Our target is gSG7, a salivary protein from Anopheles mosquitoes. The site we are looking at is built from helices, and it mixes arginines and lysines with hydrophobic patches and some polar and acidic side chains.

Here is the target sequence: ARKHVQELLKTFRRIDFDETRKSVYLQSAKFGVQSQLREPLTKKVLNYWDDVKLSKTCLDRMVTKVNDVKETFYAGFSYACESHNQYSVDCLEAAKPSYLTALGEIRGETEKCLTTRLK

And here is the starting minibinder, 67 residues long: SGPSREELLEIIPDYAADLFDTYGPDTEAEVALVKDRTLEQFGPYGVTRDDVDRVVDAAAEDYRRAQ

Computed backbone of the complex, before any changes:
Amino acid sequence: ARKHVQELLKTFRRIDFDETRKSVYLQSAKFGVQSQLREPLTKKVLNYWDDVKLSKTCLDRMVTKVNDVKETFYAGFSYACESHNQYSVDCLEAAKPSYLTALGEIRGETEKCLTTRLK
Amino acid sequence: SGPSREELLEIIPDYAADLFDTYGPDTEAEVALVKDRTLEQFGPYGVTRDDVDRVVDAAAEDYRRAQ
């Protein structure tokens, strides 16, 4: 279990949040990944996958999808709101549910991928 | 069988450091949040609040020194 949790932590470190982004959207992007992916996947690894190596293919696919969803979240902020200052907070709140939903879908797909590779 | 408390205490510094990338260890409230999330994650396996307090406080200091 320890080795597998460490592999998962290393995997999440590969997600590039682009630290030059505005701080409020950056924190929301990071929080989403922590709450929707890292925390629930760590629980799965501790409970169910303590003696089986995690598929690198499944984890690499997860990272690719998270980076795509993160860029869509940032682009929604940049595209929808940069020309209208009064929308920046409202645009973050409007974009956040779709981002969190997409991260939850990635978690489910990753869990299924990891489970399938164990069978 | 599941992970031992001792195995998990070896992981928690790295786990906390990743949480500090999100929350930062600048305030007592931020450190307390990281402790709460850590205890929620590892408490079912025998990691205690005293364990978390000790290890996360040490990890926060290490994180600040590395910045």

The binder's first helix runs from target Arg2 and Val5, past Arg13 and Arg38, to Lys30 and Phe31. Its second helix and a loop cover target Thr42, Leu46 and Asn47. All the structures and binding outcomes we discuss come from computation, and none is measured. We compare each variant with the best design so far, which we call the template.

## Asp18→Asn

We begin in the first helix with Asp18→Asn, and predicted affinity is much higher. The aspartate forms salt bridges with target Arg13 and Arg38. Asparagine gives these up, but stays against Arg38, reaches target Phe12 and hydrogen bonds to the backbone of target Leu9. An amide can donate a hydrogen bond where a carboxylate cannot, which probably suits this spot better. This variant becomes the template.

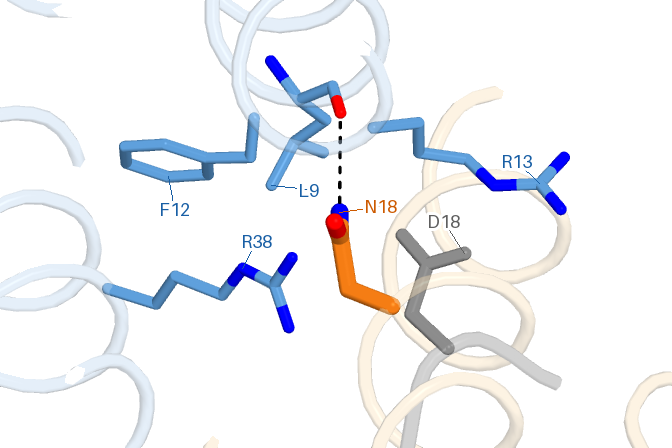
Asp18→Asn, with the old side chain in gray, the new one in orange, and target Leu9, Phe12, Arg13 and Arg38 in blue. In every panel, a dashed line is a polar contact in that particular model; a bond that most other predictions lack is treated as absent in the text.

## Ala17→Asp

Next door, Ala17→Asp leaves predicted affinity about the same. Alanine rests against target Arg13, and aspartate adds a salt bridge to it. Elsewhere, binder Asp14 loses touch with target Lys10, and binder Tyr15 loses its hydrogen bond to target Glu39, so gains and losses may cancel. We keep alanine.

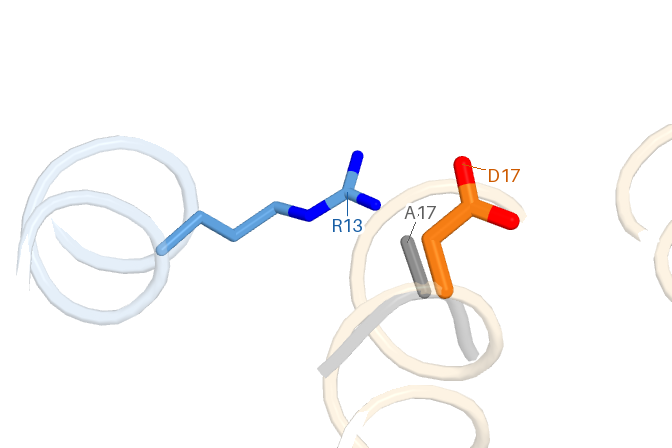
Ala17→Asp beside target Arg13.

## Glu10→His

With Glu10→His, the binder is predicted to bind about equally well. Histidine still lies against target Arg2, but the salt bridge goes, as does a backbone hydrogen bond to target Gln6. That charge pair seems dispensable, although other contacts shift too. The template stays as it is.

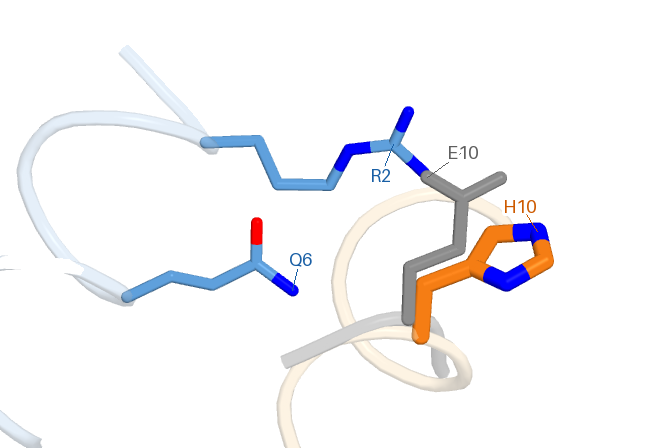
Glu10→His with target Arg2 and Gln6.

## Glu7→Leu

Near the start of the first helix, Glu7→Leu is expected to reduce affinity. Both side chains touch target Trp49, and you might think leucine the more natural partner for an aromatic ring. Binder Tyr45 does lose contact with target Leu46, but the contacts offer no clear explanation. Glutamate stays.

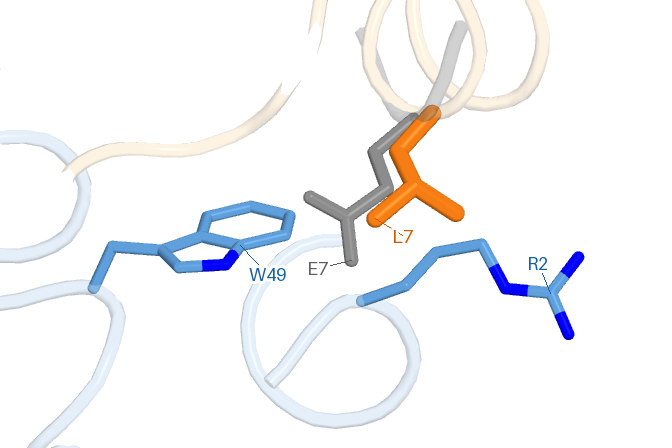
Glu7→Leu near target Arg2 and Trp49.

## Asp21→Trp

Toward the other end of that helix, Asp21→Trp is predicted to bind worse. In the template, the aspartate pairs with target Arg13. Tryptophan spreads across target Asp16, Phe17, Lys30 and Arg38, but that extra packing apparently fails to repay the lost salt bridge or the cost of fitting a large ring. We keep aspartate.

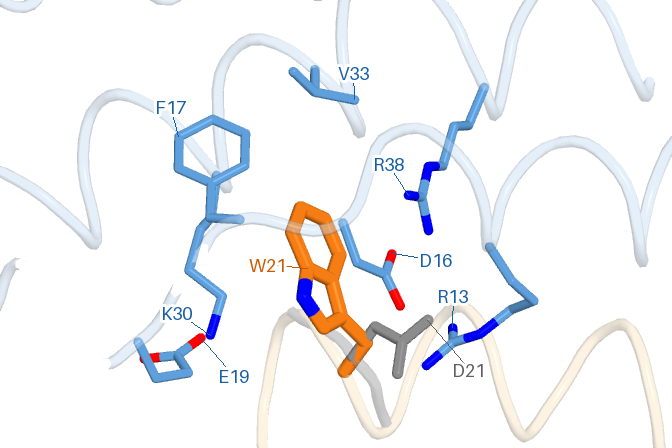
Asp21→Trp among target residues including Arg13, Asp16, Phe17, Lys30 and Arg38.

## Tyr15→Arg

For Tyr15→Arg, predicted affinity is much lower. From the middle of the first helix, tyrosine lies against target Leu9, Glu39 and Thr42 and hydrogen bonds to Glu39. The arginine variant cannot be placed reliably on the target, so we have no new contacts to read. Plausibly, a flexible, charged chain is a poor substitute for the ring, and tyrosine remains.

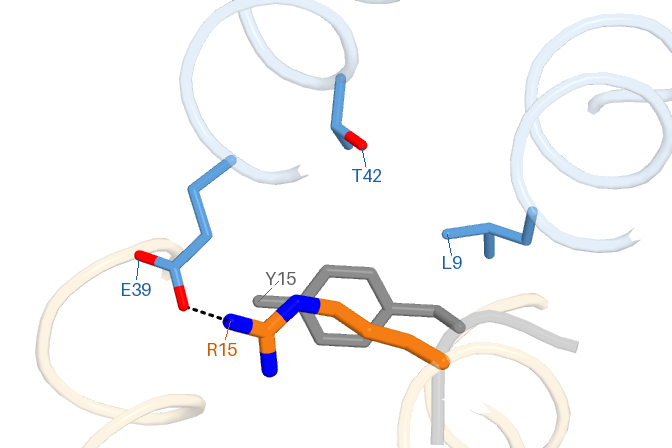
Tyr15→Arg with target Leu9, Glu39 and Thr42.

## Phe42→Ala

Over in the second helix, Phe42→Ala makes little difference to predicted affinity. Phenylalanine touches target Leu46, whereas alanine has no consistent partner. Binder Leu8 now meets Leu46 and may compensate. We do not carry the mutation forward.

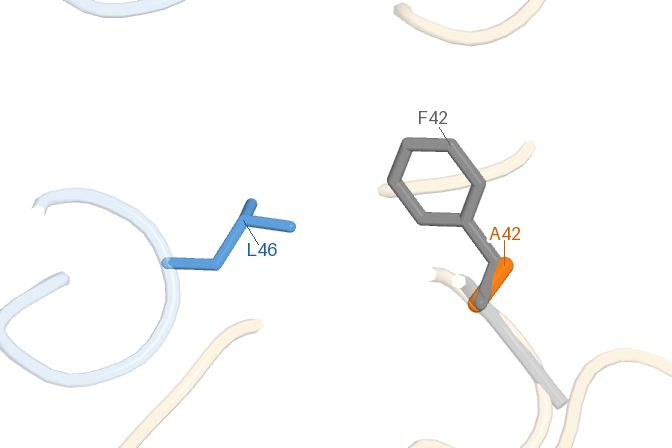
Phe42→Ala opposite target Leu46.

## Ile11→Leu

Back in the first helix, Ile11→Leu is expected to enhance affinity. Isoleucine contacts target Arg2, Gln6 and Leu9; leucine keeps these and adds Val5 and Trp49. Moving the branch farther from the backbone seems to fill this hydrophobic patch better, and leucine generally suits helices. Binder Asp14 also gains a hydrogen bond to target Gln6 and a salt bridge to target Lys10. Leu11 joins Asn18 in the template.

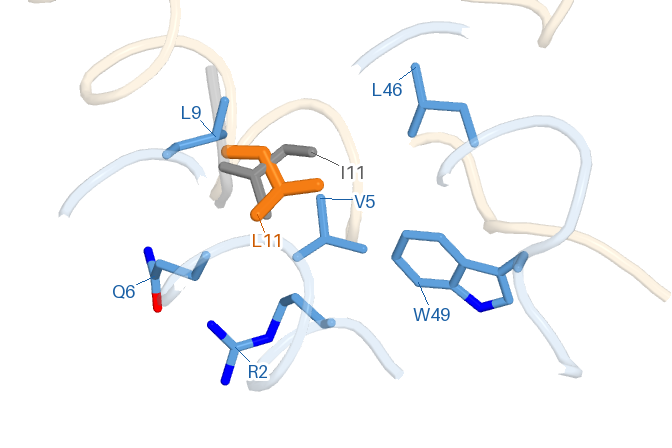
Ile11→Leu among target Arg2, Val5, Gln6, Leu9, Leu46 and Trp49.

## Asp14→Arg

One turn along, Asp14→Arg is predicted to bind far worse. Besides its bonds to target Gln6 and Lys10, the aspartate sits against target Leu9. The modelling yields no trustworthy complex with arginine, so we can only infer that a long, positive side chain fits badly beside Lys10. We retain aspartate.

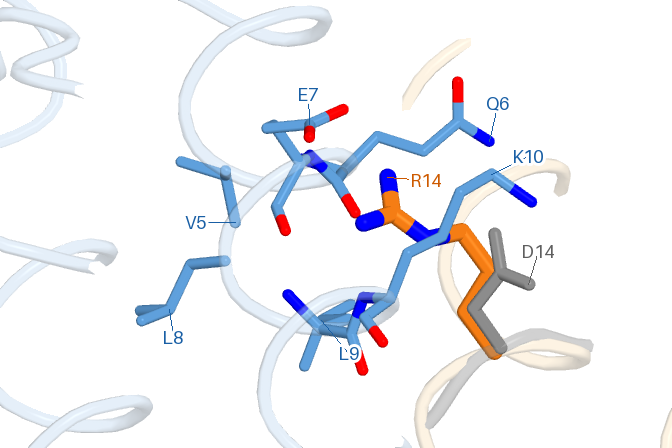
Asp14→Arg laid onto the template's pose, with target residues Val5 through Lys10.

## Gln41→Met

With Gln41→Met in the second helix, predicted affinity is higher. Glutamine hydrogen bonds to target Glu39 and touches Thr42 and Leu46. Methionine trades that bond for packing against all of these and target Lys43. Remember that even charged residues have nonpolar stems, and here they probably help form a surface that suits methionine. Met41 enters the template.

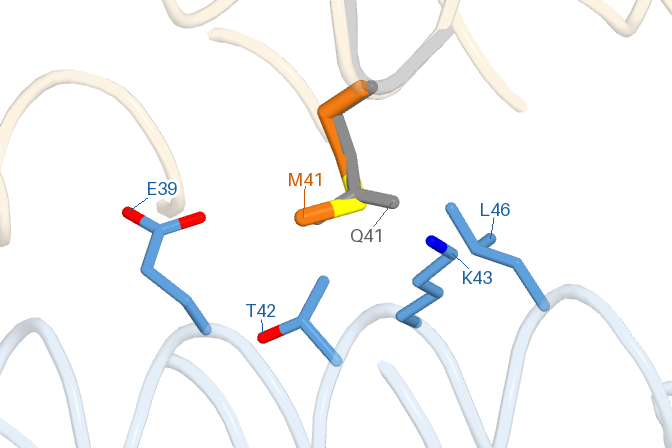
Gln41→Met with target Glu39, Thr42, Lys43 and Leu46.

## Leu11→Pro

Returning to position 11, Leu11→Pro is expected to reduce affinity. Proline keeps contact with target Val5 and Gln6 but no longer reaches Arg2, Leu9 or Trp49. It also lacks the backbone NH that a helix relies on, which may explain why binder Tyr15 and Asn18 lose some packing farther along. Leucine stays.

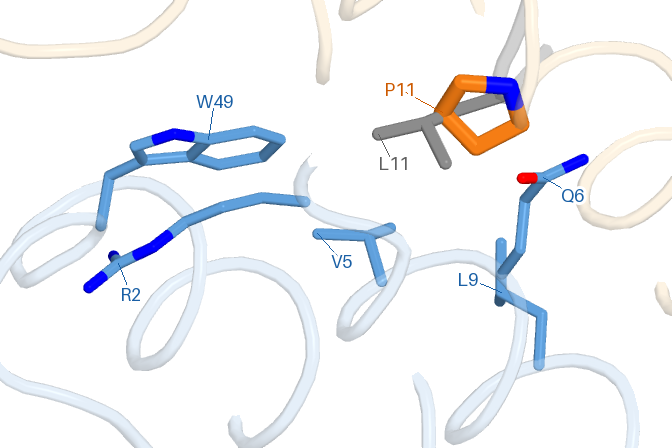
Leu11→Pro with target Arg2, Val5, Gln6, Leu9 and Trp49.

## Asp14→Glu

Predicted affinity hardly moves with Asp14→Glu. The longer acid keeps the hydrogen bond to target Gln6 and the packing against Leu9 and Lys10, while its salt bridge switches from target Lys10 to Arg13. Taken with the arginine variant, this suggests that charge matters more here than exact length. The template keeps aspartate.

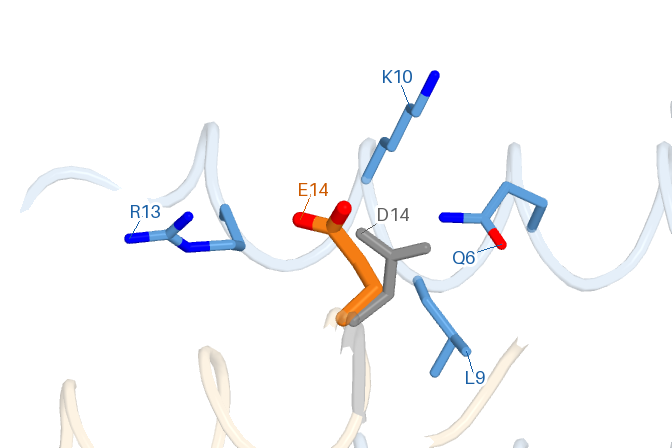
Asp14→Glu beside target Gln6, Leu9, Lys10 and Arg13.

## Gly2→Met

In the binder's opening loop, Gly2→Met has no clear effect on predicted affinity. Glycine only grazes target Trp49 and Asp50, and methionine merely brushes Trp49. The position seems too peripheral to contribute much, and glycine remains.

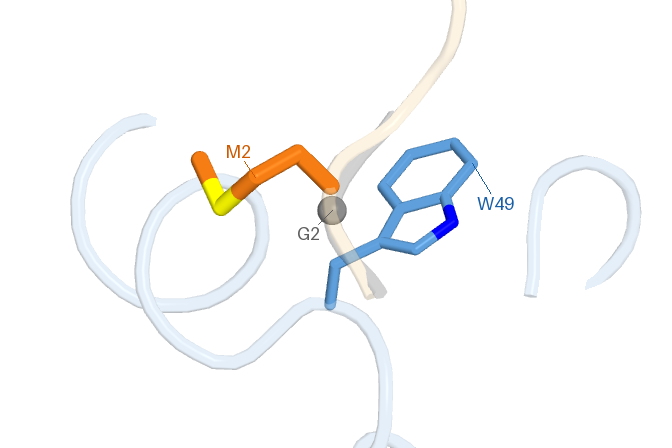
Gly2→Met near target Trp49.

## Asn18→Asp

Asn18→Asp restores the starting residue, and the variant is predicted to bind much worse. Aspartate makes a salt bridge with target Arg13 but loses the hydrogen bond to the Leu9 backbone and the packing against target Phe12 and Arg38. The same preference appears with or without binder Leu11 and Met41, which supports the idea that this spot needs a hydrogen bond donor. We keep asparagine.

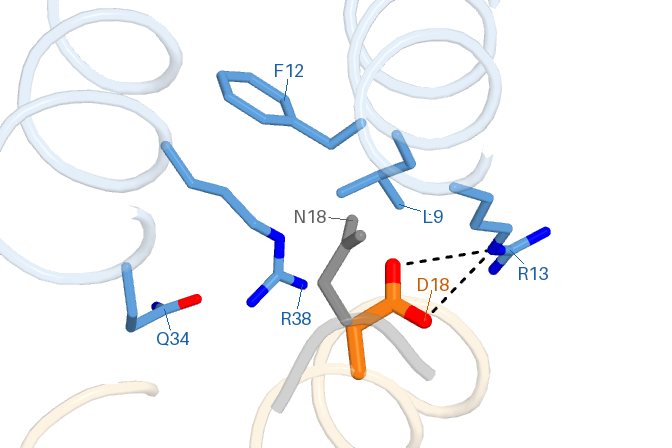
Asn18→Asp among target Leu9, Phe12, Arg13, Gln34 and Arg38.

## Glu7→Asp

Glu7→Asp is expected to leave affinity roughly unchanged. Both acids contact target Arg2 and Trp49, and the shorter one adds a salt bridge to Arg2. Since leucine fared worse here, an acid seems to suit the position at either length. Glutamate stays in the template.

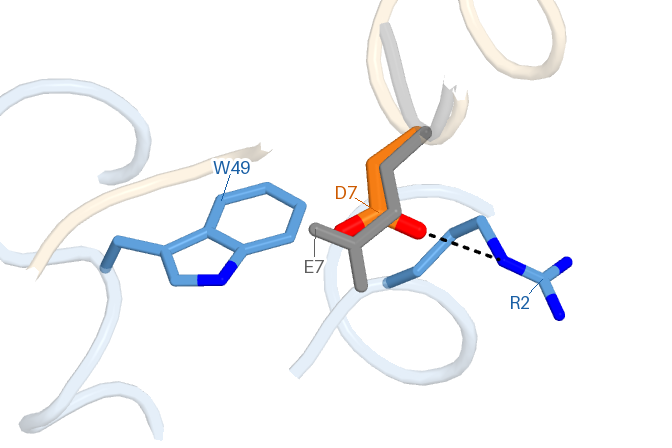
Glu7→Asp with target Arg2 and Trp49.

## Leu8→Lys

At the neighboring position, Leu8→Lys gives lower predicted affinity. Leucine only skims target Leu46, while lysine lies against both Leu46 and Trp49, so the contacts alone do not explain the result. Perhaps a charge is costly in these hydrophobic surroundings, or leucine supports the binder's own fold. We keep leucine.

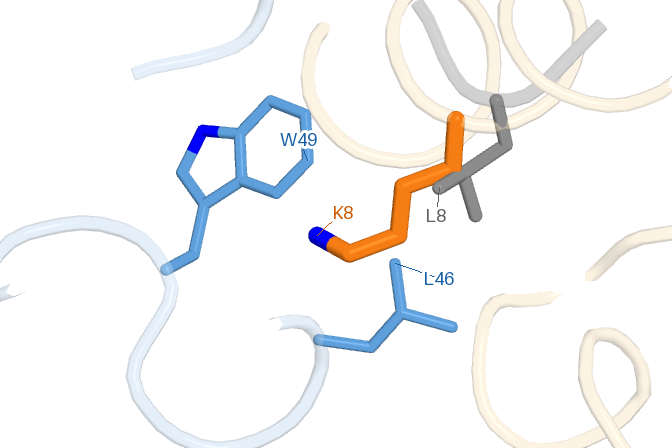
Leu8→Lys beside target Leu46 and Trp49.

## Tyr45→Leu

In the loop after the second helix, Tyr45→Leu is predicted to bind about as well as the template. Leucine preserves the contact with target Leu46 but drops tyrosine's hydrogen bonds to target Asn47. Those bonds apparently add little, perhaps because water can replace them. The template is unchanged.

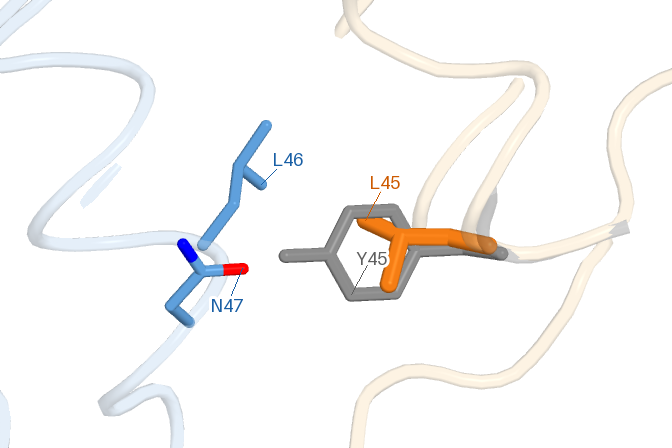
Tyr45→Leu with target Leu46 and Asn47.

## Glu10→Trp

With Glu10→Trp, predicted affinity stays about level. Tryptophan lies along target Arg2 and Gln6, giving up the salt bridge to Arg2. As with histidine, this first-helix position seems to tolerate quite different chemistry. We stay with glutamate.

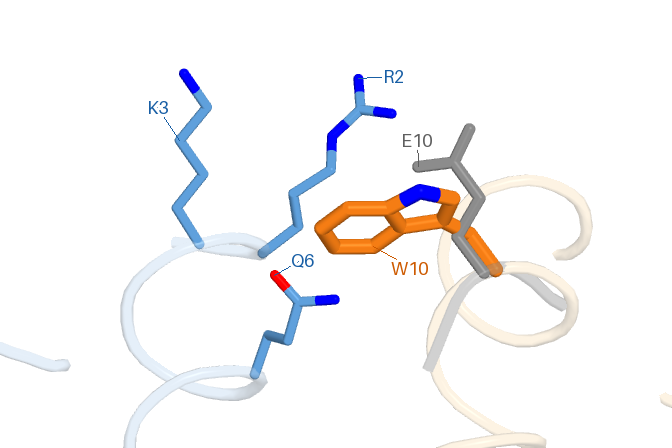
Glu10→Trp near target Arg2, Lys3 and Gln6.

## Tyr15→Phe

Tyr15→Phe removes just a hydroxyl, and predicted affinity is essentially the same. The ring still sits against target Leu9, Glu39 and Thr42, without the hydrogen bond to Glu39. Set beside the large predicted loss with arginine, this points to the ring as the important part. The template keeps tyrosine.

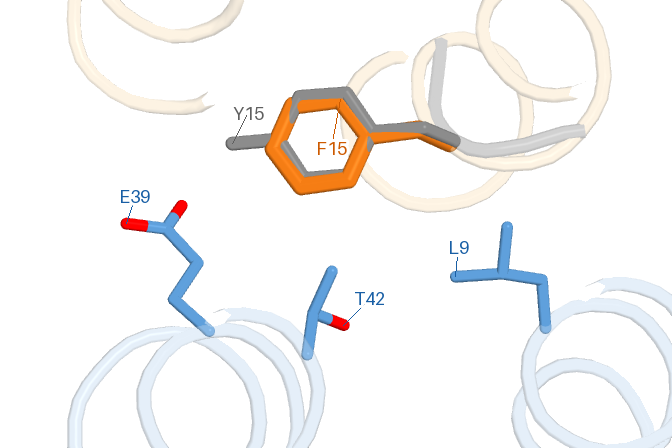
Tyr15→Phe against target Leu9, Glu39 and Thr42.

## What gSG7 wants from a binder

The best design in the series carries Ile11→Leu/Asp18→Asn/Gln41→Met. It is predicted to bind far better than the start, and its interface is modelled with confidence.

Here is its sequence: SGPSREELLELIPDYAANLFDTYGPDTEAEVALVKDRTLEMFGPYGVTRDDVDRVVDAAAEDYRRAQ

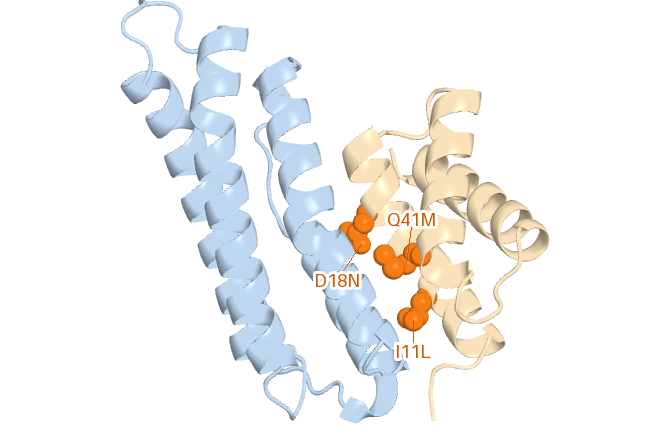
The whole final complex, with the target in pale blue, the binder in pale orange, and the side chains of binder Leu11, Asn18 and Met41 as orange spheres.

So what do the predictions favor? Mostly, a well-matched face on the binder's first helix. At position 18 they strongly prefer asparagine, a neutral amide that can bond to the backbone of target Leu9, even with arginines close by. They favor leucine at 11, reaching target Val5 and Trp49, an acid of either length at 14, near target Lys10 and Arg13, and an aromatic ring at 15. Acids at 7 and 21 do better than the hydrophobic replacements tried. On the second helix, they favor methionine at 41, lying across target Glu39, Thr42, Lys43 and Leu46.

Binder positions 2, 10, 17, 42 and 45 tolerate the mutations we have seen, at least one at a time. The things to avoid are aspartate at 18 and arginine at 14 or 15 above all, followed by proline at 11, lysine at 8, leucine at 7 and tryptophan at 21. And do not count on an extra salt bridge or a broader contact alone: on this surface, the predictions favor side chains whose shape and chemistry fit their particular spot.